Researcher: The target is a MerR family transcriptional regulator from Actinomycetes, possibly just one domain: MLSIGEFARLAGVSVRMLRHYDRLGLLRPERVDLHSGYRRYAAAQLERANQLVALKDLGFTLEQVGVLLDDGVDAAARD

The starting nanobody, numbered sequentially along its chain, is: QVQLQESGGGLVQTGGSLRLSCKASGRTEFIILVAWSRQAPGKQREFVASISSRTGRTYYSGSVKGRFTVSRDNAKETVYLQMNDLKPEDSAVYYCAALAKSGPGSIAPRLLYWGRGTQVTVSS

This is the structural model for those sequences.
């Protein structure tokens, strides 16, 4: 499990951007510690972060990114 | 692991049509989305159109909706962009891009693959 700062560094995005993704429901922490409230990210979530960055680089809006990832990613992964 | 090659660009008169092709090779089973983007000199790259590899669902930018059509030929691993009613504002280098999922065992995979681009020039 990774802290938000560690995850941000590995994904090549800012902590502010990760909070933005969390608010939009595009990428939420894997766990939130019940006592500390610390947000924890799994290393496996780096793939989704990289996909978000890639779609933004293509020129999609974040709203469009959300629709595209929900629509296409899980179905393609099953094949 | 994915290679993309665009073709079909060229010079065309206002009101004319062109069809671009994007042929994919390599680990194409991992492609989840193919998109067309374009970049004119001095401007930021912008999204044009996309097609989902699984569902075939298409998306268009507002500037091209109704004039451009994206389609896919699965047997040829090729995505097309049919561009009708072309305008000088459509002049740009058009890039094909593929978003791919990570393969099994990939630690730090490259997820976004770009073609080299093809020039489209629309004259008055």
């Amino acid at each position: 499990m990774l802290s938000i700062g560690e995850f941000a560094r590995l994904a090549g995005v800012s902590v502010r951007m990760l909070r933005h993704y969390d608010r939009l429901g595009l990428l939420r922490p894997e766990r939130v510690d019940l006592h500390s409230g610390y947000r924890r990210y799994a290393a496996a979530q780096l793939e989704r972060a990289n996909q978000l960055v890639a779609l933004k680089d293509l020129g999609f809006t974040l709203e469009q990114v959300g629709v595209l990832l929900d629509d296409g990613v899980d179905a393609a992964a099953r094949d | 692991q994915v290679q993309l090659q665009e073709s079909g660009g060229g010079l065309v008169q206002t009101g004319g049509s062109l069809r671009l092709s994007c042929k994919a090779s390599g680990r194409t089973e991992f492609i989840i989305l193919v998109a067309w983007s374009r970049q004119a000199p001095g401007k930021q790259r912008e999204f044009v159109a996309s097609i989902s590899s699984r569902t075939g669902r298409t998306y268009y930018s507002g500037s091209v909706k109704g004039r451009f059509t994206v389609s896919r030929d699965n047997a040829k691993e090729t995505v097309y962009l049919q561009m009708n009613d072309l305008k000088p504002e459509d002049s740009a280098v058009y890039y094909c891009a593929a978003l791919a999922k990570s393969g099994p065992g990939s630690i730090a995979p490259r997820l976004l693959y770009w073609g080299r681009g093809t020039q489209v020039t629309v004259s008055s």

How does it sit?

Modeller: It has no reliably placed position on the target. All structures and binding effects here come from computation, not from experiment.

Researcher: What does S50Q do in the binder's CDR2?

Modeller: With the binder unplaced, S50 has no known partner. The mutant is predicted to bind more weakly and is also unplaced, so contacts offer no explanation.

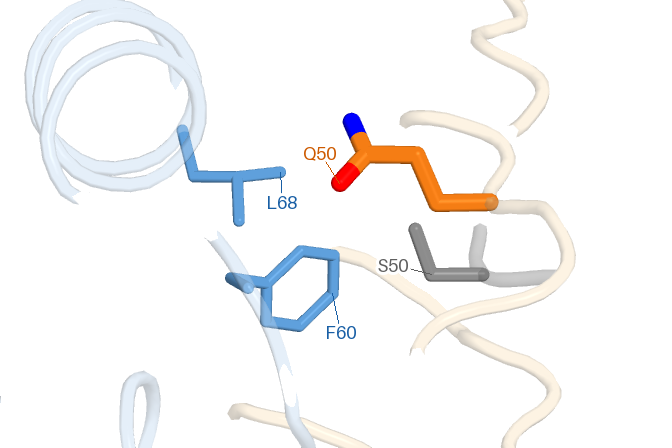
S50Q near target F60 and L68; in all close-ups, old side chains are gray, new ones orange and target residues blue. These views use one predicted model apiece and draw its polar contacts as dashes; only those that persist from model to model count as bonds in the text.

Researcher: And L112V, in CDR3?

Modeller: L112 has no assignable contacts either. Predicted binding is about the same with the shorter valine, and the starting design stays.

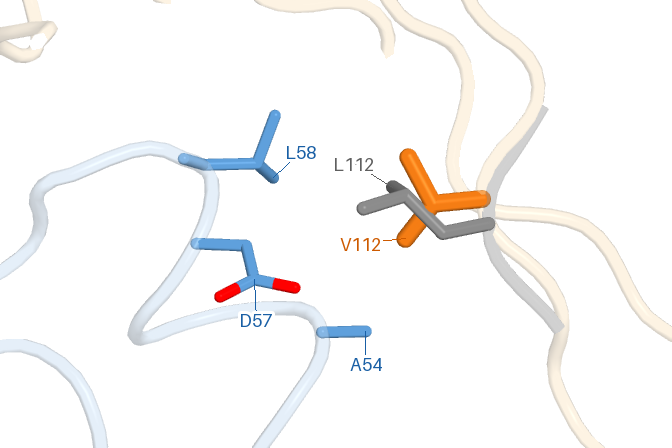
L112V near target A54, D57 and L58.

Researcher: What about A97L, at the base of CDR3?

Modeller: A97's partners are likewise unknown. Leucine is predicted to weaken binding, and its added bulk brings no defined interface.

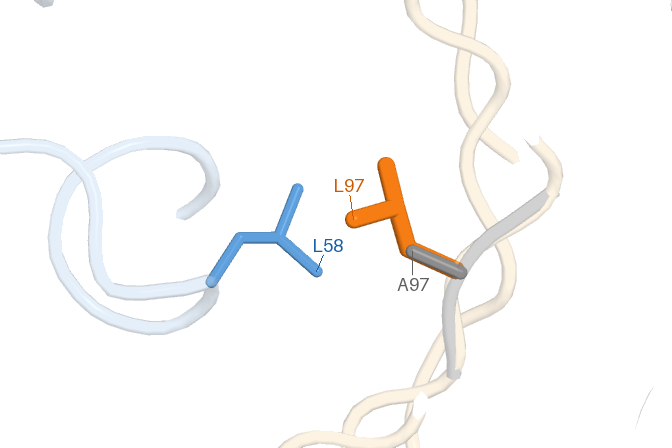
A97L near target L58, with the old binder overlaid on the new position.

Researcher: Suppose R54A and R57K in CDR2 come with L111H in CDR3.

Modeller: None of the three has established contacts. Weaker binding is predicted, still without a settled position, and their effects cannot be separated.

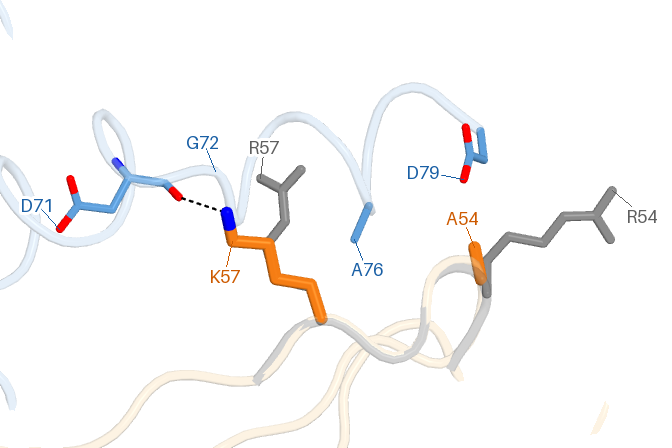
R54A and R57K near target D71, G72, A76 and D79, with the old binder overlaid on the new position.

Researcher: And L111Q alone?

Modeller: L111 has no identifiable partner. This mutant is predicted to bind more weakly and remains unplaced. Leucine's nonpolar surface may be useful, though no contacts confirm that.

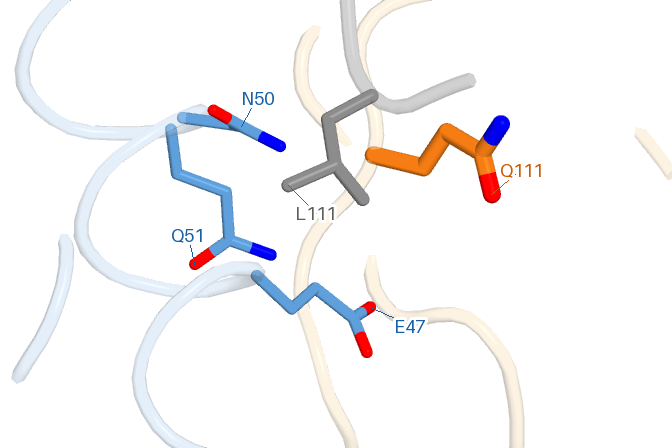
L111Q near target E47, N50 and Q51.

Researcher: What happens with S106Y in CDR3?

Modeller: S106 also lacks known contacts. The mutant is predicted to bind more tightly and becomes the best design so far. The binder now has a defined position, yet Y106 makes no consistent contact with the target. The ring might influence the loop's shape, but contacts do not explain the gain.

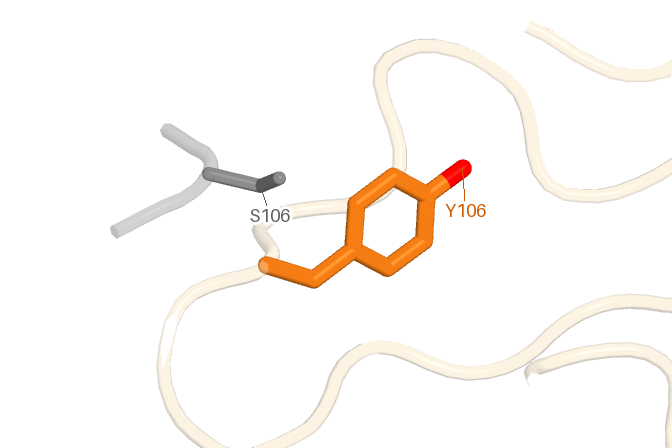
S106Y, with the old binder overlaid on the new position and no target residue close enough to draw.

Researcher: With Y106 kept, what does L99F do in CDR3?

Modeller: L99 rests against Q51 and L55 on a target helix. Phenylalanine is predicted to bind more weakly, and the placement becomes uncertain. The larger ring may fit poorly in these particular surroundings.

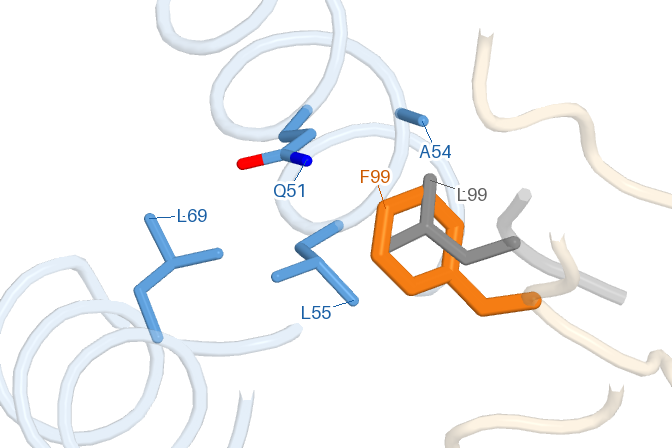
L99F near target Q51, A54, L55 and L69.

Researcher: How about S52E and R57K in CDR2, with K101R in CDR3?

Modeller: S52 hydrogen-bonds to target D71, R57 forms a salt bridge with it, and K101 grazes target E47 and Q51. The mutant is predicted to bind more weakly, with no dependable placement. Glutamate could repel D71, but no substitution is isolated.

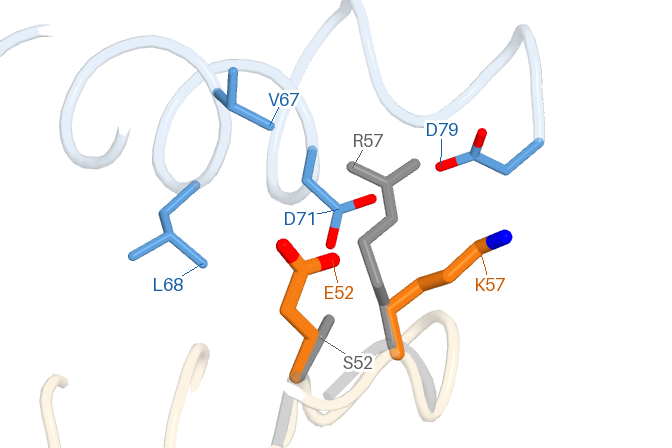
R57K and S52E near target V67, L68, D71 and D79, with the mutant overlaid on the earlier position.

Researcher: And S50D with L99A?

Modeller: S50 lies against target F60, and L99 against Q51 and L55. Predicted binding weakens and the position is lost. Charge beside an aromatic ring and reduced nonpolar packing are both plausible costs.

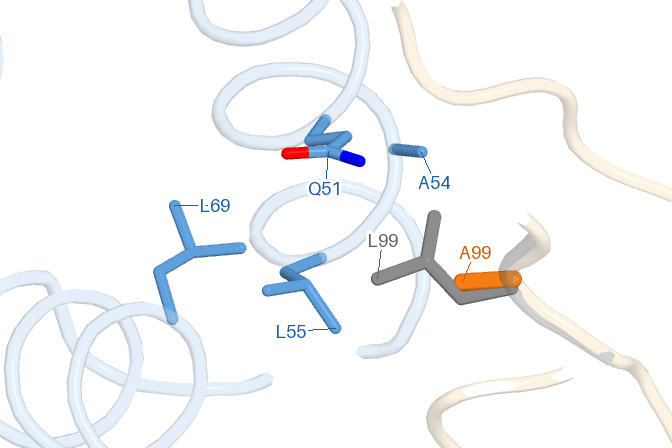
L99A near target Q51, A54, L55 and L69, with the mutant overlaid on the earlier position.

Researcher: What of A35I in CDR1, together with L99S and L112V?

Modeller: A35 brushes target L58, L99 meets Q51 and L55, and L112 covers A54 and L58. Together they give weaker predicted binding and an uncertain position. All three alter the fit against one largely nonpolar helix face, so any could contribute.

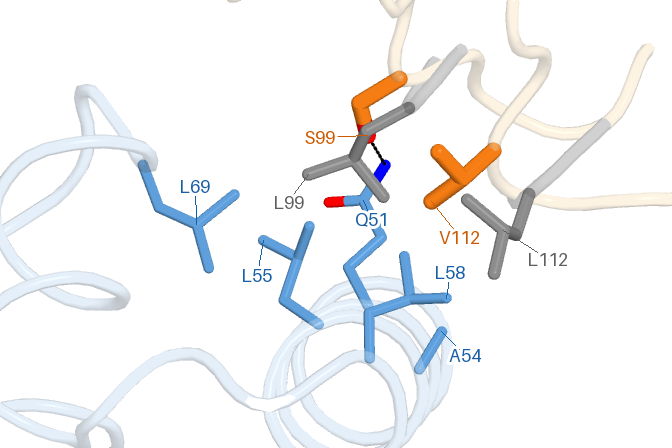
L99S and L112V near target Q51, A54, L55, L58 and L69.

Researcher: What does A100L do in CDR3?

Modeller: A100 hydrogen-bonds through its backbone to target Q51. Predicted binding hardly changes, so the substitution is not kept. L100 only skims Q51, while binder L33 and T55 lose their packing against target L68 and D71, respectively. The extra bulk apparently finds little to grip.

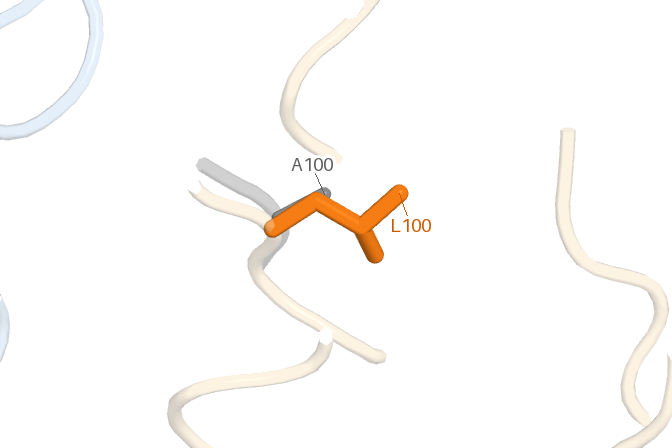
A100L, with no target residue close enough to draw.

Researcher: And A35M by itself?

Modeller: A35 makes only glancing contact with target L58. Methionine is predicted to bind more weakly, leaving the binder without a clear position. There may be room here only for a small side chain.

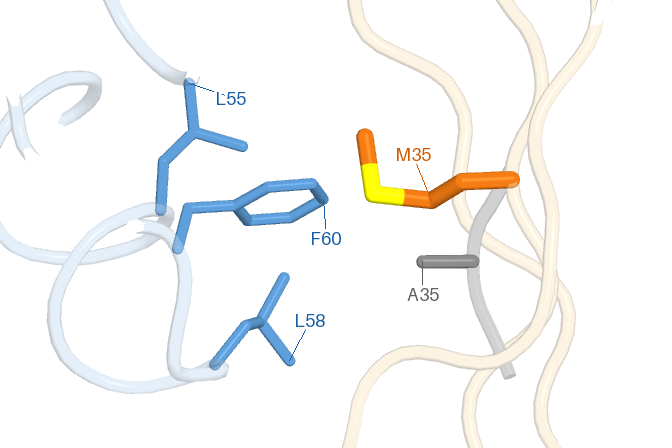
A35M near target L55, L58 and F60.

Researcher: What if S52Q, L99F and L112S come together?

Modeller: S52 hydrogen-bonds to target D71, L99 touches Q51 and L55, and L112 touches A54 and L58. This mutant is predicted to bind more tightly, and all three substitutions carry forward. The binder shifts: Q52 grazes L68, F99 adds A54 to its partners, and S112 keeps A54 while hydrogen-bonding to D57.

Elsewhere, binder L33 reaches target F60, S37 hydrogen-bonds to the L58 backbone, and R45 forms a salt bridge with D57. Binder T55 lets go of D71, and Y59 of L68. Since L99F alone weakens predicted binding, the ring probably needs its new neighbours or the shifted position.

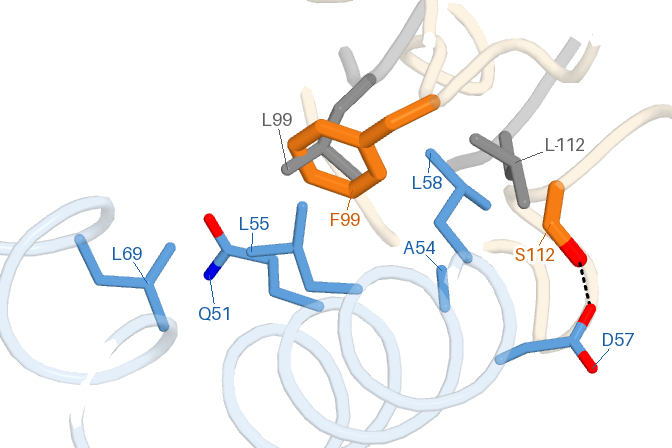
L99F and L112S near target Q51, A54, L55, D57, L58 and L69.

Researcher: From there, what about L33E in CDR1, with Y106I and L111R?

Modeller: L33 sits against target F60 and L68. Y106 now lies along E47 and Q51, its backbone hydrogen-bonding to N50, and L111 rests on N50 and Q51. The mutant is predicted to bind far more weakly and has no reliable placement. Putting charges at two leucine contacts could be costly, as could losing the tyrosine.

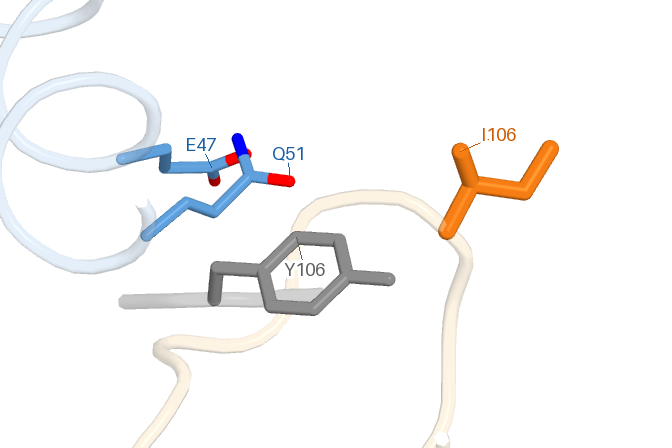
Y106I near target E47 and Q51, with the mutant overlaid on the earlier position.

Researcher: And A98P in CDR3?

Modeller: A98 just brushes target L58. Much weaker binding is predicted, and the defined position disappears. Proline restricts the backbone and lacks an amide hydrogen, so it may distort the strand leading into CDR3.

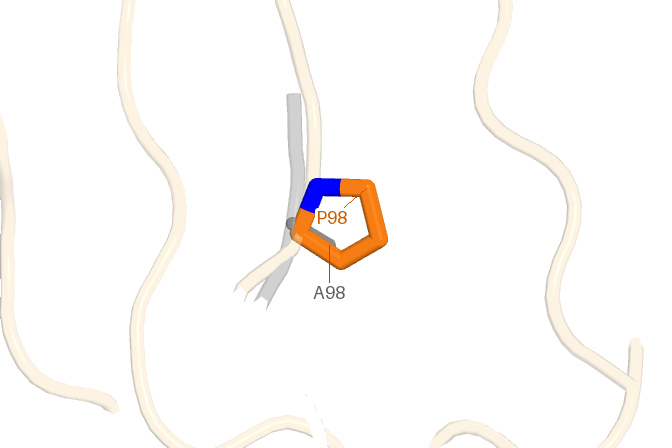
A98P, with the mutant overlaid on the earlier position and no target residue close enough to draw.

Researcher: What does S112G do?

Modeller: S112 touches target A54 and hydrogen-bonds to D57. With glycine, the binder is predicted to bind far more weakly and cannot be placed reliably. Removing the side chain probably sacrifices both contacts and may loosen the loop.

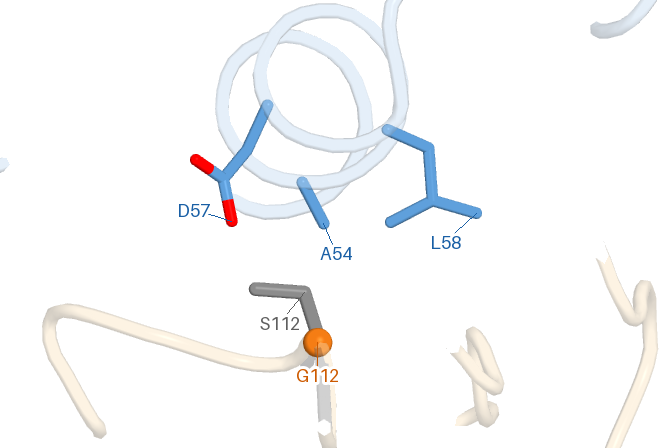
S112G near target A54, D57 and L58, with the mutant overlaid on the earlier position.

Researcher: How about I32L in CDR1?

Modeller: I32 has no persistent target contact. Leucine is predicted to bind more tightly and joins the best design so far. The binder shifts, L32 meets target D74, and both L33 and F99 reach V73. Binder A35 trades L58 for F60, while the R45 salt bridge to D57 and F47's contact with G59 disappear. Leucine's different branching may let the binder settle against the nonpolar V73.

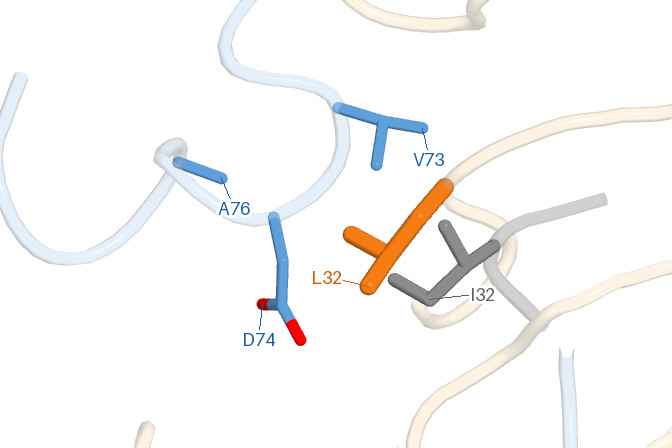
I32L near target V73, D74 and A76.

Researcher: And K101R with G103L, both in CDR3?

Modeller: Neither old residue holds a steady contact at this point. Tighter binding is predicted, and both substitutions are kept. R101 lies against target A77, while L103 has no lasting partner. Binder A35 returns from F60 to L58, F47 regains G59, and Y59 hydrogen-bonds to Q64. S37 loses its bond to the L58 backbone, and F99 a contact with D74. Arginine's reach may help, but leucine could also reshape the loop, so neither alone earns the credit.

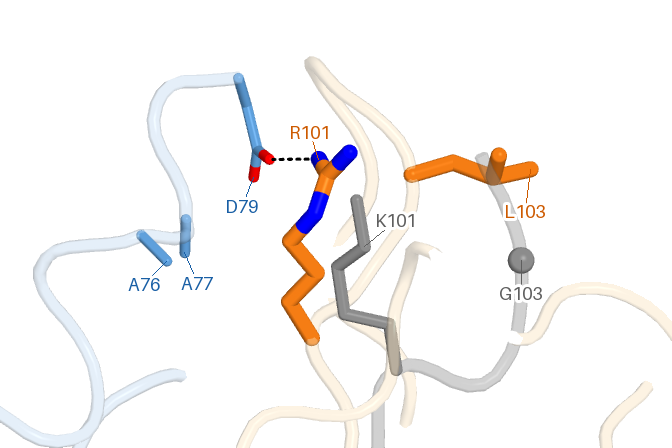
K101R and G103L near target A76, A77 and D79.

Researcher: What about Q52A with I107Q in CDR3?

Modeller: Q52 now rests on target V73, and I107 on A44, L46 and E47. The mutant is predicted to bind much more weakly. Neither new residue keeps a steady contact. Binder Y59 moves from Q64 to L68 and A35 loses L58, although S37 regains its hydrogen bond. Lost packing at two separate patches is the likely cost.

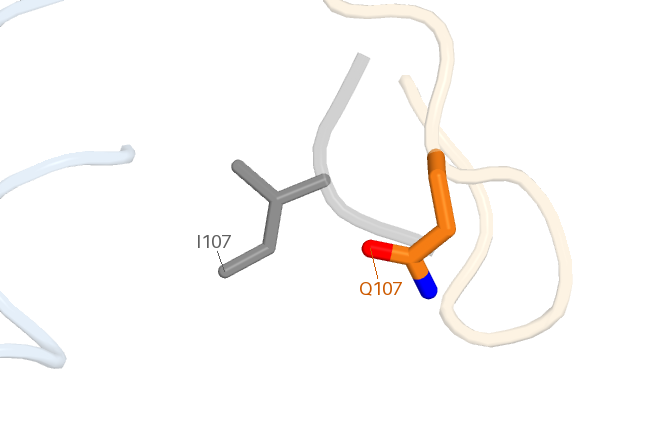
I107Q, with the old binder overlaid on the new position and no target residue close enough to draw.

Researcher: Which design comes out best overall?

Modeller: The one carrying I32L, S52Q, L99F, K101R, G103L, S106Y and L112S. It is predicted to bind far more tightly than the start, with a confidently modelled interface. Its sequence is: QVQLQESGGGLVQTGGSLRLSCKASGRTEFILLVAWSRQAPGKQREFVASIQSRTGRTYYSGSVKGRFTVSRDNAKETVYLQMNDLKPEDSAVYYCAAFARSLPGYIAPRLSYWGRGTQVTVSS

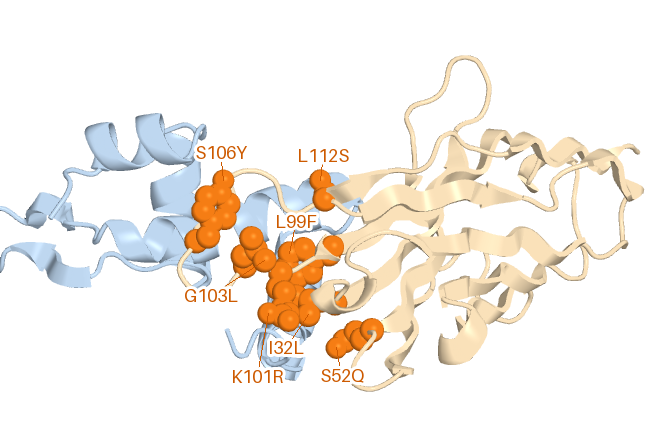
The final complex, with the target pale blue, the binder pale orange and side chains differing from the start as orange spheres.

Researcher: So what does this target want from a binder?

Modeller: The predictions favor nonpolar side chains across the centre: binder L33 on target F60, L68 and V73, framework F47 on G59 and F60, and F99 on Q51, A54, L55 and V73, given suitable neighbours. Binder I107 covers the A44, L46 and E47 patch, and L111 covers N50 and Q51. Small residues appear to suit the close fit of A35 and A97 against target L58, and S50 against F60, while the longer Q52 and R101 reach V73 and A77.

Polar partners complete the interface. Binder S112 and W114 hydrogen-bond to target D57, Y59 to Q64, and the A108 backbone to N50. At target D71, R57 makes a salt bridge and R54 bonds to the backbone. The predictions also favor L32 and Y106, though neither is among the final steady contacts.

They argue against bulk at binder positions 35 and 97, glutamine at 50 or 111, proline at 98 and glycine at 112. Less certainly, because these come in combinations, they discourage charges on the nonpolar contacts, an acid facing target D71, and small side chains at binder position 99.